The target was a protein annotated as polyketide cyclase / dehydrase and lipid transport.

Target sequence: MKLTAKEDIEAPIAFVNAVLTDFETWERAAMRRGADVERTDRMPALGVGMEWKVAFTFRGKTRKLNIKLASMLAEQSLGFDVMSKPAEAVFGIEMAEMGPRRTRIVLTMELKPRTLAARLFLQSLKLAKAKVNRRFTLRLSQLCAGVEDRYRNREKV

Starting nanobody, numbered sequentially: QLQLVESGGGLVQPGGSLRLSCEASGFTIGNYAMGWYRQAPGKQRELVAFITIYGRTDYADSVKGRFTISRDNAKNTVYLQMNSLRPEDTAIYYCATINGDINNLNQQEDYWGKGTPVTVSS

Folding the sequences together gives this model.
């Protein structure tokens, strides 16, 4: 199952790239939203091979996934491999410069089941794919609004 | 029936201490990130401390070094130790689950306590 969304951000691509690659800020934001996020790699610097373990609550139970930064091209793209017991995903962020203060973001996510139960669940989600993709698009819009707000407020420091 | 009940609030002098407790019933707090929020009169509710599923903690800058969040899973209870209290800490304090966007739920679908008032004045 493939999901895609795109939206323009009113900010320079260099700023957008800096925000999207500030992974420590994303880690703290996730923890404030109820996820437990911890680095599991030993890399000394930002780059491909960074890994995280993530725990979160779903239906009253703790769920776990691993995330690996699989590709990174500055001001172009980020690729993440996401692994859990029932399923795996490939998550991609593409950036394109549309002007000196305008950046296009394209989010993509491809889900693949690893168990029969997960395959049956994903088949049921395909019946509601339009709703699922609209939620995915809403998440992109929220992310983009946050980046624009940080750009507009950068001089208030 | 799912419930969070705060206790331990009250009136205290500046520089004093209070320990807030939040007991859960009907669910297991060890499966949730938990937070303490506060709301002063005329202000928006703010998150002051949280503890993640595996026990990592963080604090708002205004309380860092003075407040400590902790959890006792055997008692199904979360605590907020508040030291060196200041008049600006005066608020109603709320305990809540932090469930985020994962359940496609906002804060209205998290479990919330009714709040315990804390007043810091001379």
């Amino acid at each position: 199952m493939k999901l895609t969304a795109k939206e323009d951000i009113e900010a320079p691509i260099a700023f957008v790239n800096a925000v999207l690659t500030d992974f420590e800020t994303w880690e703290r934001a996730a923890m404030r939203r109820g996820a437990d996020v911890e680095r599991t790699d030993r890399m000394p610097a930002l780059g491909v091979g960074m890994e995280w373990k993530v725990a979160f609550t779903f239906r009253g139970k703790t769920r776990k996934l691993n995330i690996k930064l699989a590709s990174m091209l500055a001001e172009q793209s980020l690729g993440f491999d996401v692994m859990s017991k029932p399923a795996e995903a490939v998550f991609g962020i593409e950036m394109a410069e549309m002007g000196p203060r305008r950046t296009r973001i394209v989010l993509t996510m491809e889900l693949k089941p690893r168990t029969l139960a997960a395959r049956l669940f994903l088949q049921s989600l395909k019946l509601a794919k339009a709703k699922v993709n609209r939620r995915f698009t809403l998440r992109l819009s929220q992310l983009c609004a946050g980046v624009e707000d940080r750009y507009r407020n950068r001089e208030k420091v | 029936q799912l419930q969070l009940v705060e206790s331990g609030g009250g009136l205290v002098q500046p520089g004093g201490s209070l320990r807030l407790s939040c007991e859960a019933s009907g669910f297991t707090i060890g499966n949730y990130a938990m937070g303490w929020y506060r709301q002063a009169p005329g202000k928006q509710r703010e998150l002051v401390a949280f503890i993640t599923i595996y026990g990592r903690t963080d604090y708002a800058d205004s309380v860092k070094g003075r407040f400590t969040i902790s959890r006792d899973n055997a008692k199904n209870t979360v605590y907020l130790q508040m030291n060196s209290l200041r008049p600006e800490d005066t608020a109603i304090y709320y305990c809540a689950t932090i469930n985020g966007d994962i359940n496609n739920l906002n804060q209205q679908e998290d479990y919330w306590g009714k709040g315990t008032p804390v007043t810091v004045s001379s």

Every structure and binding outcome here was predicted, not measured.

The first mutant paired N31T with I98G. The binder's Asn31, in CDR1, had hydrogen-bonded to target Thr57, Gly60 and Thr62, while Ile98, in CDR3, lay against target Arg33 and Gly34. In two words, the prediction was far worse. No reliable complex emerged, and neither swap could be blamed alone.

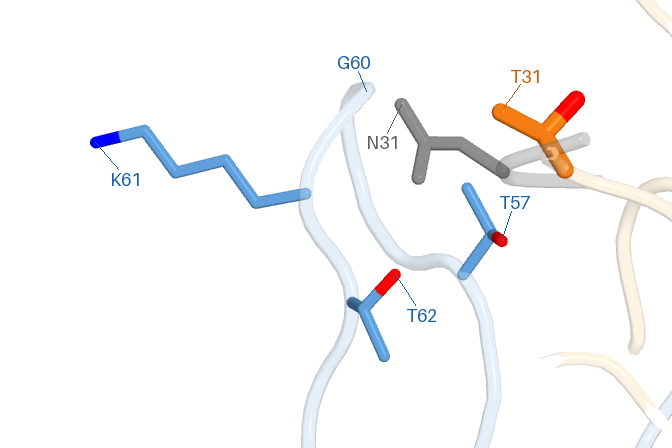
N31T, with the old side chain gray, the new one orange, and target Thr57, Gly60, Lys61 and Thr62 blue. Only one of the repeated predictions is pictured each time, with dashes for its possible hydrogen bonds; the text follows the consensus of the predictions, so the two can differ.

Next came I53Y with D101V. Ile53, in CDR2, had rested on target Ala55, Phe56 and Thr62, and Asp101 had formed salt bridges with target Arg33 and Arg139. The model returned severely impaired binding, with no dependable structure to explain it.

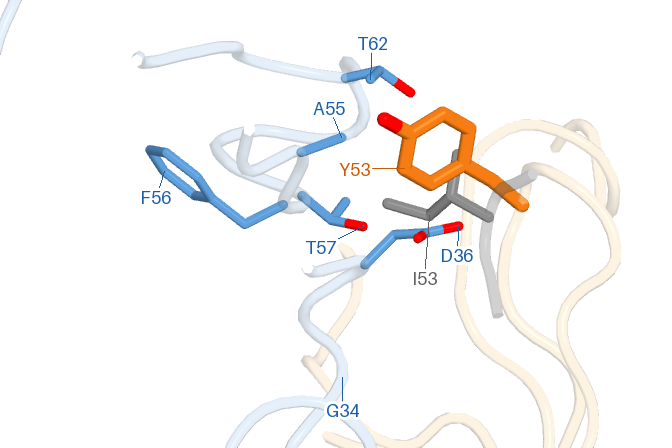
I53Y overlaid on the parent's pose, near target Ala55, Phe56 and Thr62.

D101I and N104D replaced that same aspartate and an asparagine hydrogen-bonded to target Arg135. The predicted interaction benefited, and this mutant became the parent sequence. Asp104 took over the salt bridges to target Arg33 and Arg139, while Ile101 met target Ala30 and Arg33. Together, the swaps probably preserved charge pairing while adding nonpolar contact.

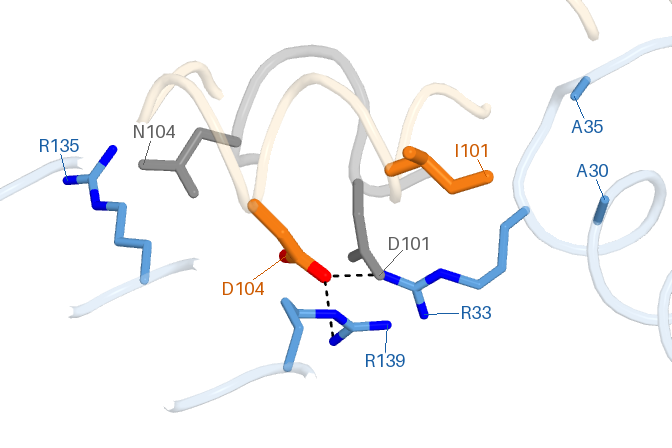
D101I and N104D with target Ala30, Arg33, Arg135 and Arg139.

N31L and R56F changed the hydrogen-bonding Asn31 and an arginine that had paired with target Asp36 and bonded to the target's Val37 backbone. Against the parent sequence, this was predicted to be a much poorer binder. It had no convincing placement, perhaps because neither hydrophobic side chain could supply those polar bonds.

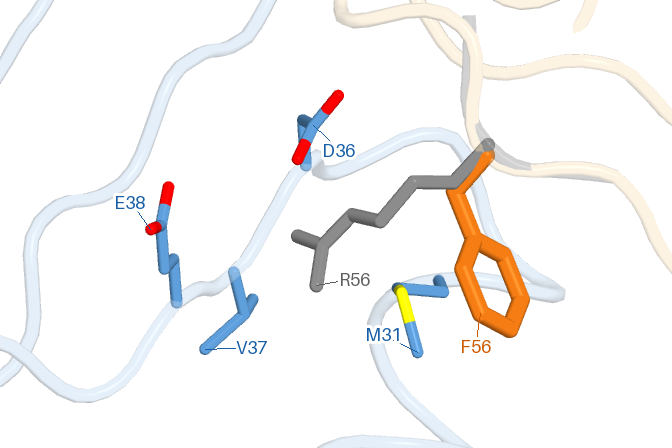
R56F overlaid on the parent's pose, near target Asp36 and Val37.

R56Y and N106Y replaced that arginine and an asparagine that only grazed target Arg135. Modelled binding fell far short of the parent's. No trustworthy complex formed, possibly because tyrosine lacks the charge to pair with target Asp36.

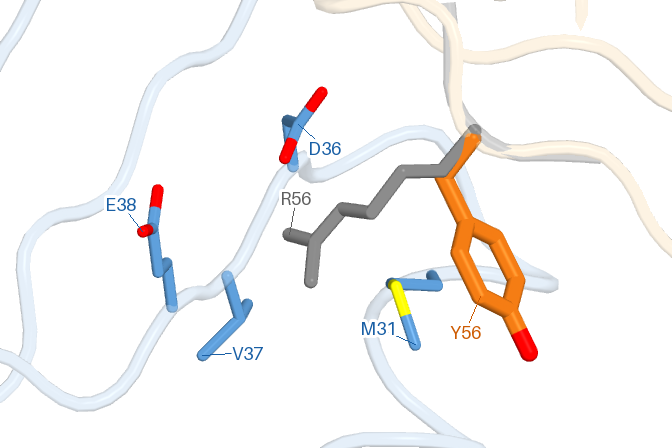
R56Y overlaid on the parent's pose, near target Asp36 and Glu38.

A33Y and I101F enlarged Ala33, which had touched target Gly34, and Ile101, which had touched target Ala30 and Arg33. The computed verdict, in brief, was much worse. Tyr33 bonded to the backbone of target Met31 and Asp36, and Phe101 reached target Gly34 and Ala35, but binder Ile98 lost its packing. The rings may have displaced useful contacts while making their own.

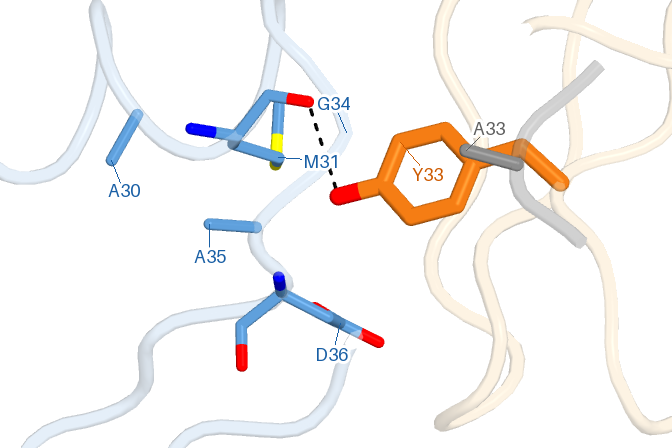
A33Y with target Met31, Gly34 and Asp36.

I53V alone trimmed one carbon from the side chain resting on target Ala55, Phe56 and Thr62. The model reported sharply impaired binding. It found no reliable arrangement, suggesting that this patch needed isoleucine's particular reach and shape.

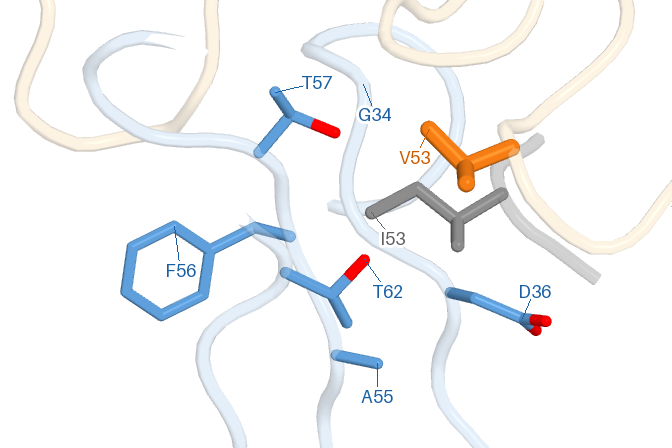
I53V with target Ala55, Phe56 and Thr62.

Y54H came with I98N. Tyr54 had lain against target Asp36 and Ala55, and Ile98 against target Arg33 and Gly34. The predicted interaction suffered badly. Lost nonpolar packing was a plausible cause, though no credible structure was available to check.

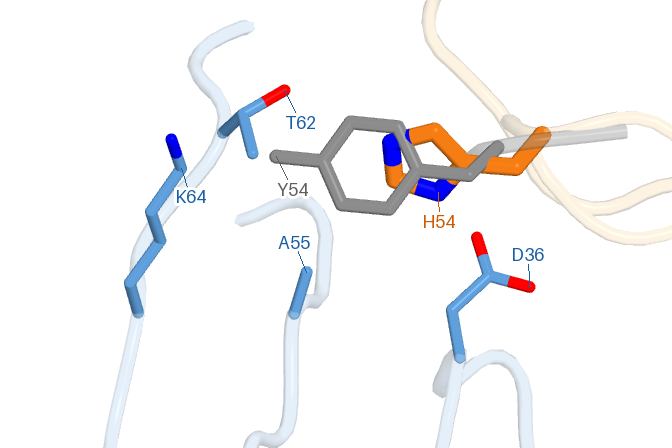
Y54H with target Asp36 and Ala55.

Y54F and R56L altered two neighbors of target Asp36, removing the tyrosine's hydroxyl and the arginine's salt bridge. They were predicted to leave a far poorer binder than the parent sequence. Its placement was uncertain, as with both earlier Arg56 replacements, which implicated the charge without isolating it.

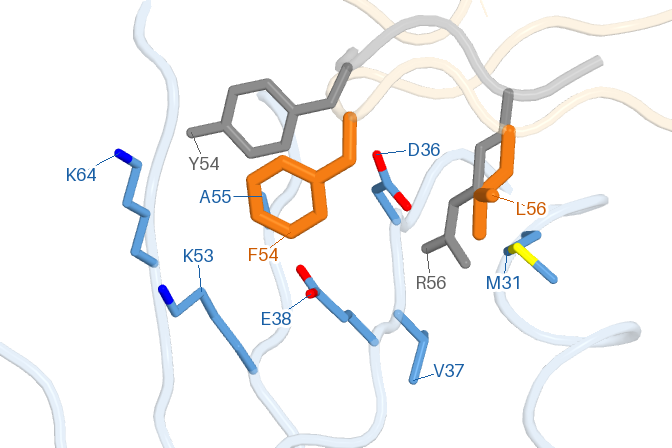
Y54F and R56L with target Asp36, Val37, Glu38 and Ala55.

N99R and N106L replaced one asparagine bonded to the target's Thr57 backbone and another brushing target Arg135. Computed binding roughly paralleled that of the parent sequence, which was retained. Leu106 reached target Phe58, Leu125 and Val132, and Arg99's backbone bonded to target Arg33, but binder Gly100 lost its bonds to that arginine. Gains and losses apparently cancelled.

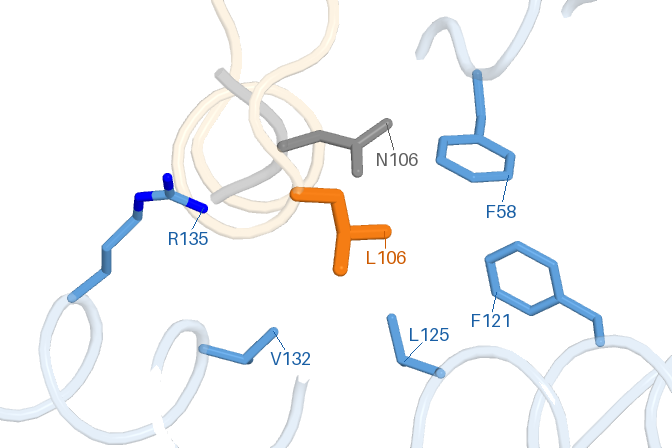
N106L with target Phe58, Leu125, Val132 and Arg135.

N31W put tryptophan where asparagine had bonded to target Thr57, Gly60 and Thr62. Put briefly, the prediction was far worse. No dependable complex appeared, and this single swap suggested that the site needed a small polar side chain.

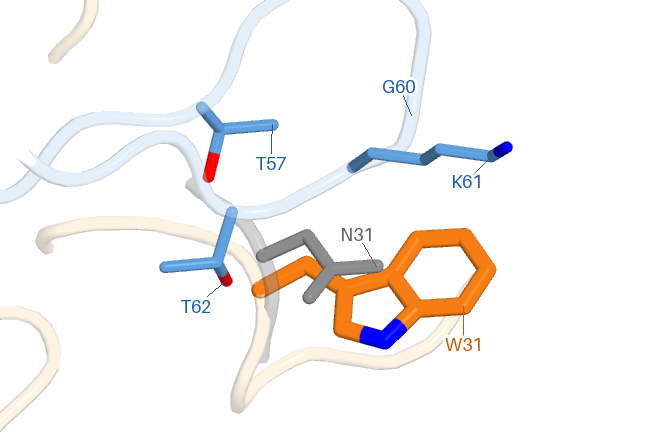
N31W with target Thr57, Gly60, Lys61 and Thr62.

T52E and I53T changed a threonine hydrogen-bonded to target Asp36 and the isoleucine on target Ala55, Phe56 and Thr62. The model's output was greatly impaired binding, without a settled pose. Glutamate could have repelled the target's aspartate, though shortening Ile53 might have sufficed.

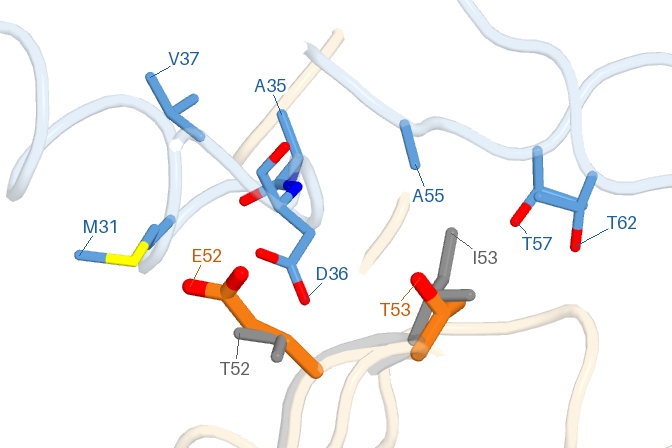
T52E and I53T overlaid on the parent's pose, near target Asp36, Ala55 and Thr62.

N106L was then tried alone, replacing the asparagine that skimmed target Arg135. The modelled interaction benefited, making this the new parent sequence. Leu106 settled against target Phe58 and Leu125, probably burying hydrophobic surface that asparagine had left unused. By comparison, N99R appeared to have masked this gain earlier.

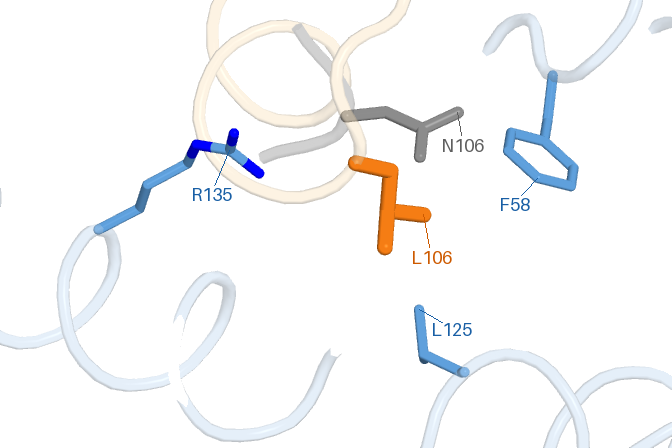
N106L with target Phe58, Leu125 and Arg135.

I98W enlarged the residue lying on target Arg33 and Gly34. Relative to the parent sequence, a much poorer binder was predicted. Trp98 kept both contacts and added target Arg32, but binder Gly100 and Asp104 lost their bonds to target Arg33, and Leu106 lost target Leu125. The bulky ring probably shifted the rest of CDR3.

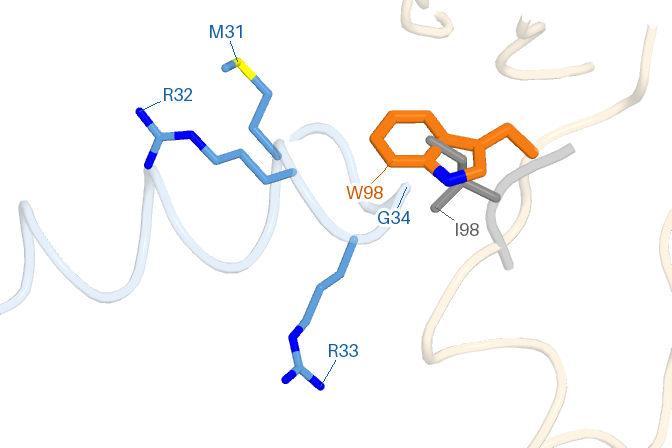
I98W with target Arg32, Arg33 and Gly34.

I98L and N99G changed that isoleucine and an asparagine by then only brushing target Arg33 and Thr57. This mutant underperformed the parent sequence in predicted binding. Leu98 retained only target Gly34, Gly99 remained marginal, and binder Asp104 lost its bridge to target Arg33. Altered branching or a more flexible loop could have been responsible.

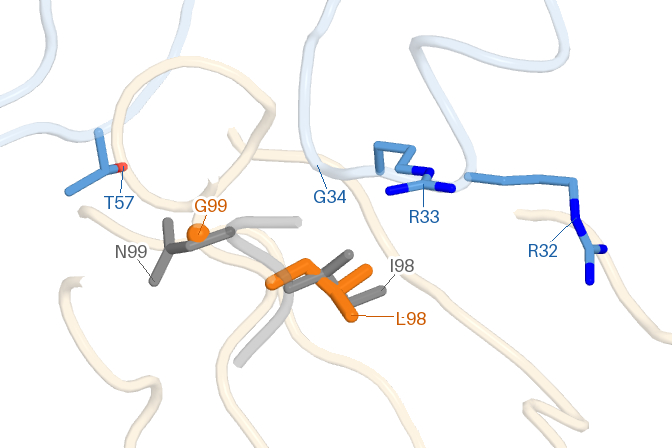
I98L and N99G with target Arg33, Gly34 and Thr57.

A33V accompanied Q108S. Ala33 had touched target Gly34, while Gln108 had bonded to the backbone of target Thr57 and Arg59 and leaned on target Phe58. In short, the prediction was much worse. Without a reliable complex, crowding by valine could not be distinguished from the loss of glutamine's bonds.

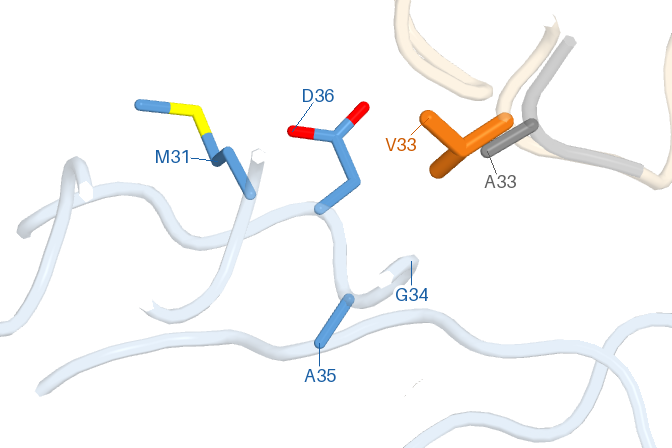
A33V with target Met31, Gly34 and Asp36.

Y54R and G100E replaced the tyrosine on target Asp36 and Ala55 and a glycine bonded, backbone to backbone, with target Arg33. The model indicated improved binding, and both swaps entered the parent sequence. Arg54 formed salt bridges with target Asp36 and Glu38, while Glu100 kept the backbone bond and added packing against target Arg33. These gains apparently outweighed Arg54's closeness to positively charged target Lys53 and two lost contacts, from Asp104 to target Arg33 and Leu106 to target Leu125.

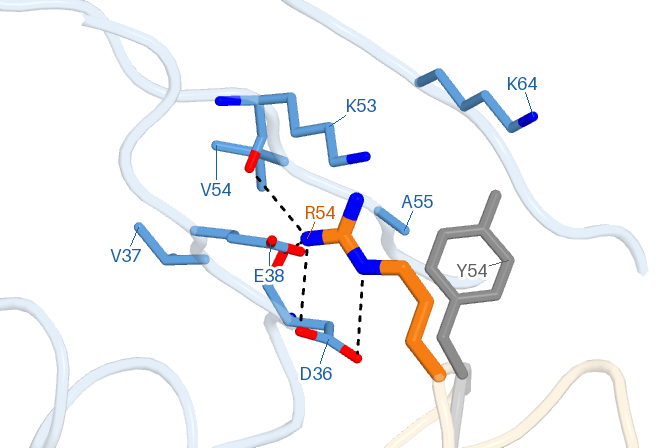
Y54R with target Asp36, Glu38 and Lys53.

R54S and L106M exchanged that salt-bridging arginine and the leucine on target Phe58. In predicted binding, the mutant outperformed the parent sequence, and it was kept. Ser54 hydrogen-bonded to target Asp36 through both backbone and side chain, and Met106 stayed on target Phe58. Relief of repulsion from target Lys53 may have helped, but neither swap was tested alone.

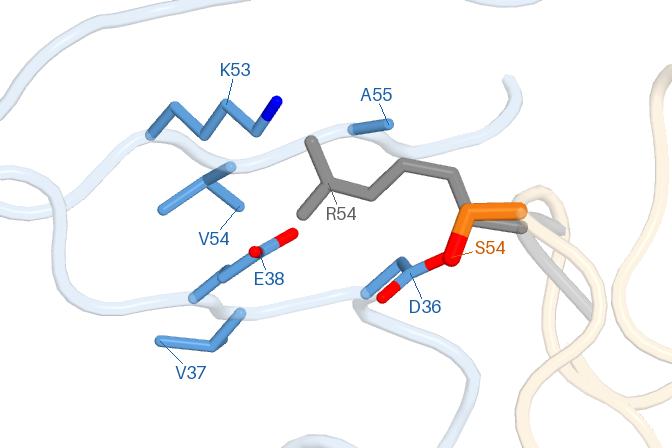
R54S with target Asp36, Glu38 and Lys53.

That mutant was the best overall, carrying Y54S, G100E, D101I, N104D and N106M relative to the start. It was predicted to bind far better than the starting nanobody, with a confidently modelled interface.

Final sequence: QLQLVESGGGLVQPGGSLRLSCEASGFTIGNYAMGWYRQAPGKQRELVAFITISGRTDYADSVKGRFTISRDNAKNTVYLQMNSLRPEDTAIYYCATINEIINDLMQQEDYWGKGTPVTVSS

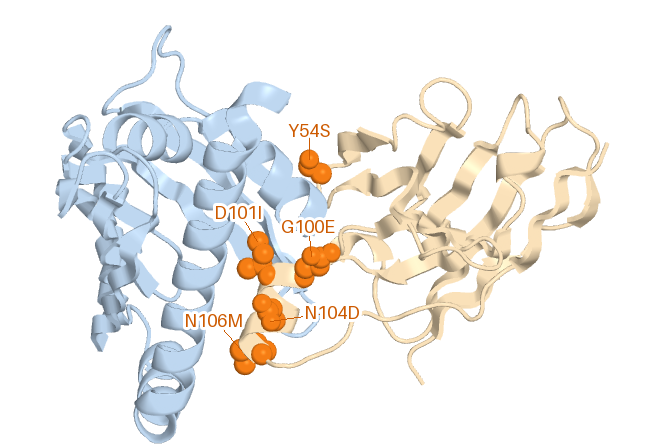
The final complex, with the target pale blue, the binder pale orange and side chains that differ from the start as orange spheres.

For this target, the predictions favored keeping a closely fitted core on the binder: Asn31 hydrogen-bonding to target Thr57, Gly60 and Thr62, Ile53 on target Ala55 and Phe56, and Ile98 on target Arg33 and Gly34. Around target Asp36 they favored hydrogen-bond donors and a positive charge, supplied by Thr52, Ser54 and Arg56. In CDR3 they favored an acid at 104 for target Arg139, Glu100 and Ile101 against target Arg33, and leucine or methionine at 106 for target Phe58, although only leucine's benefit was isolated. They argued against tryptophan at binder positions 31 or 98 and against shortening Ile53. On the weaker evidence of paired swaps, they also disfavored enlarging Ala33, putting an acid at 52 or removing the charge at 56.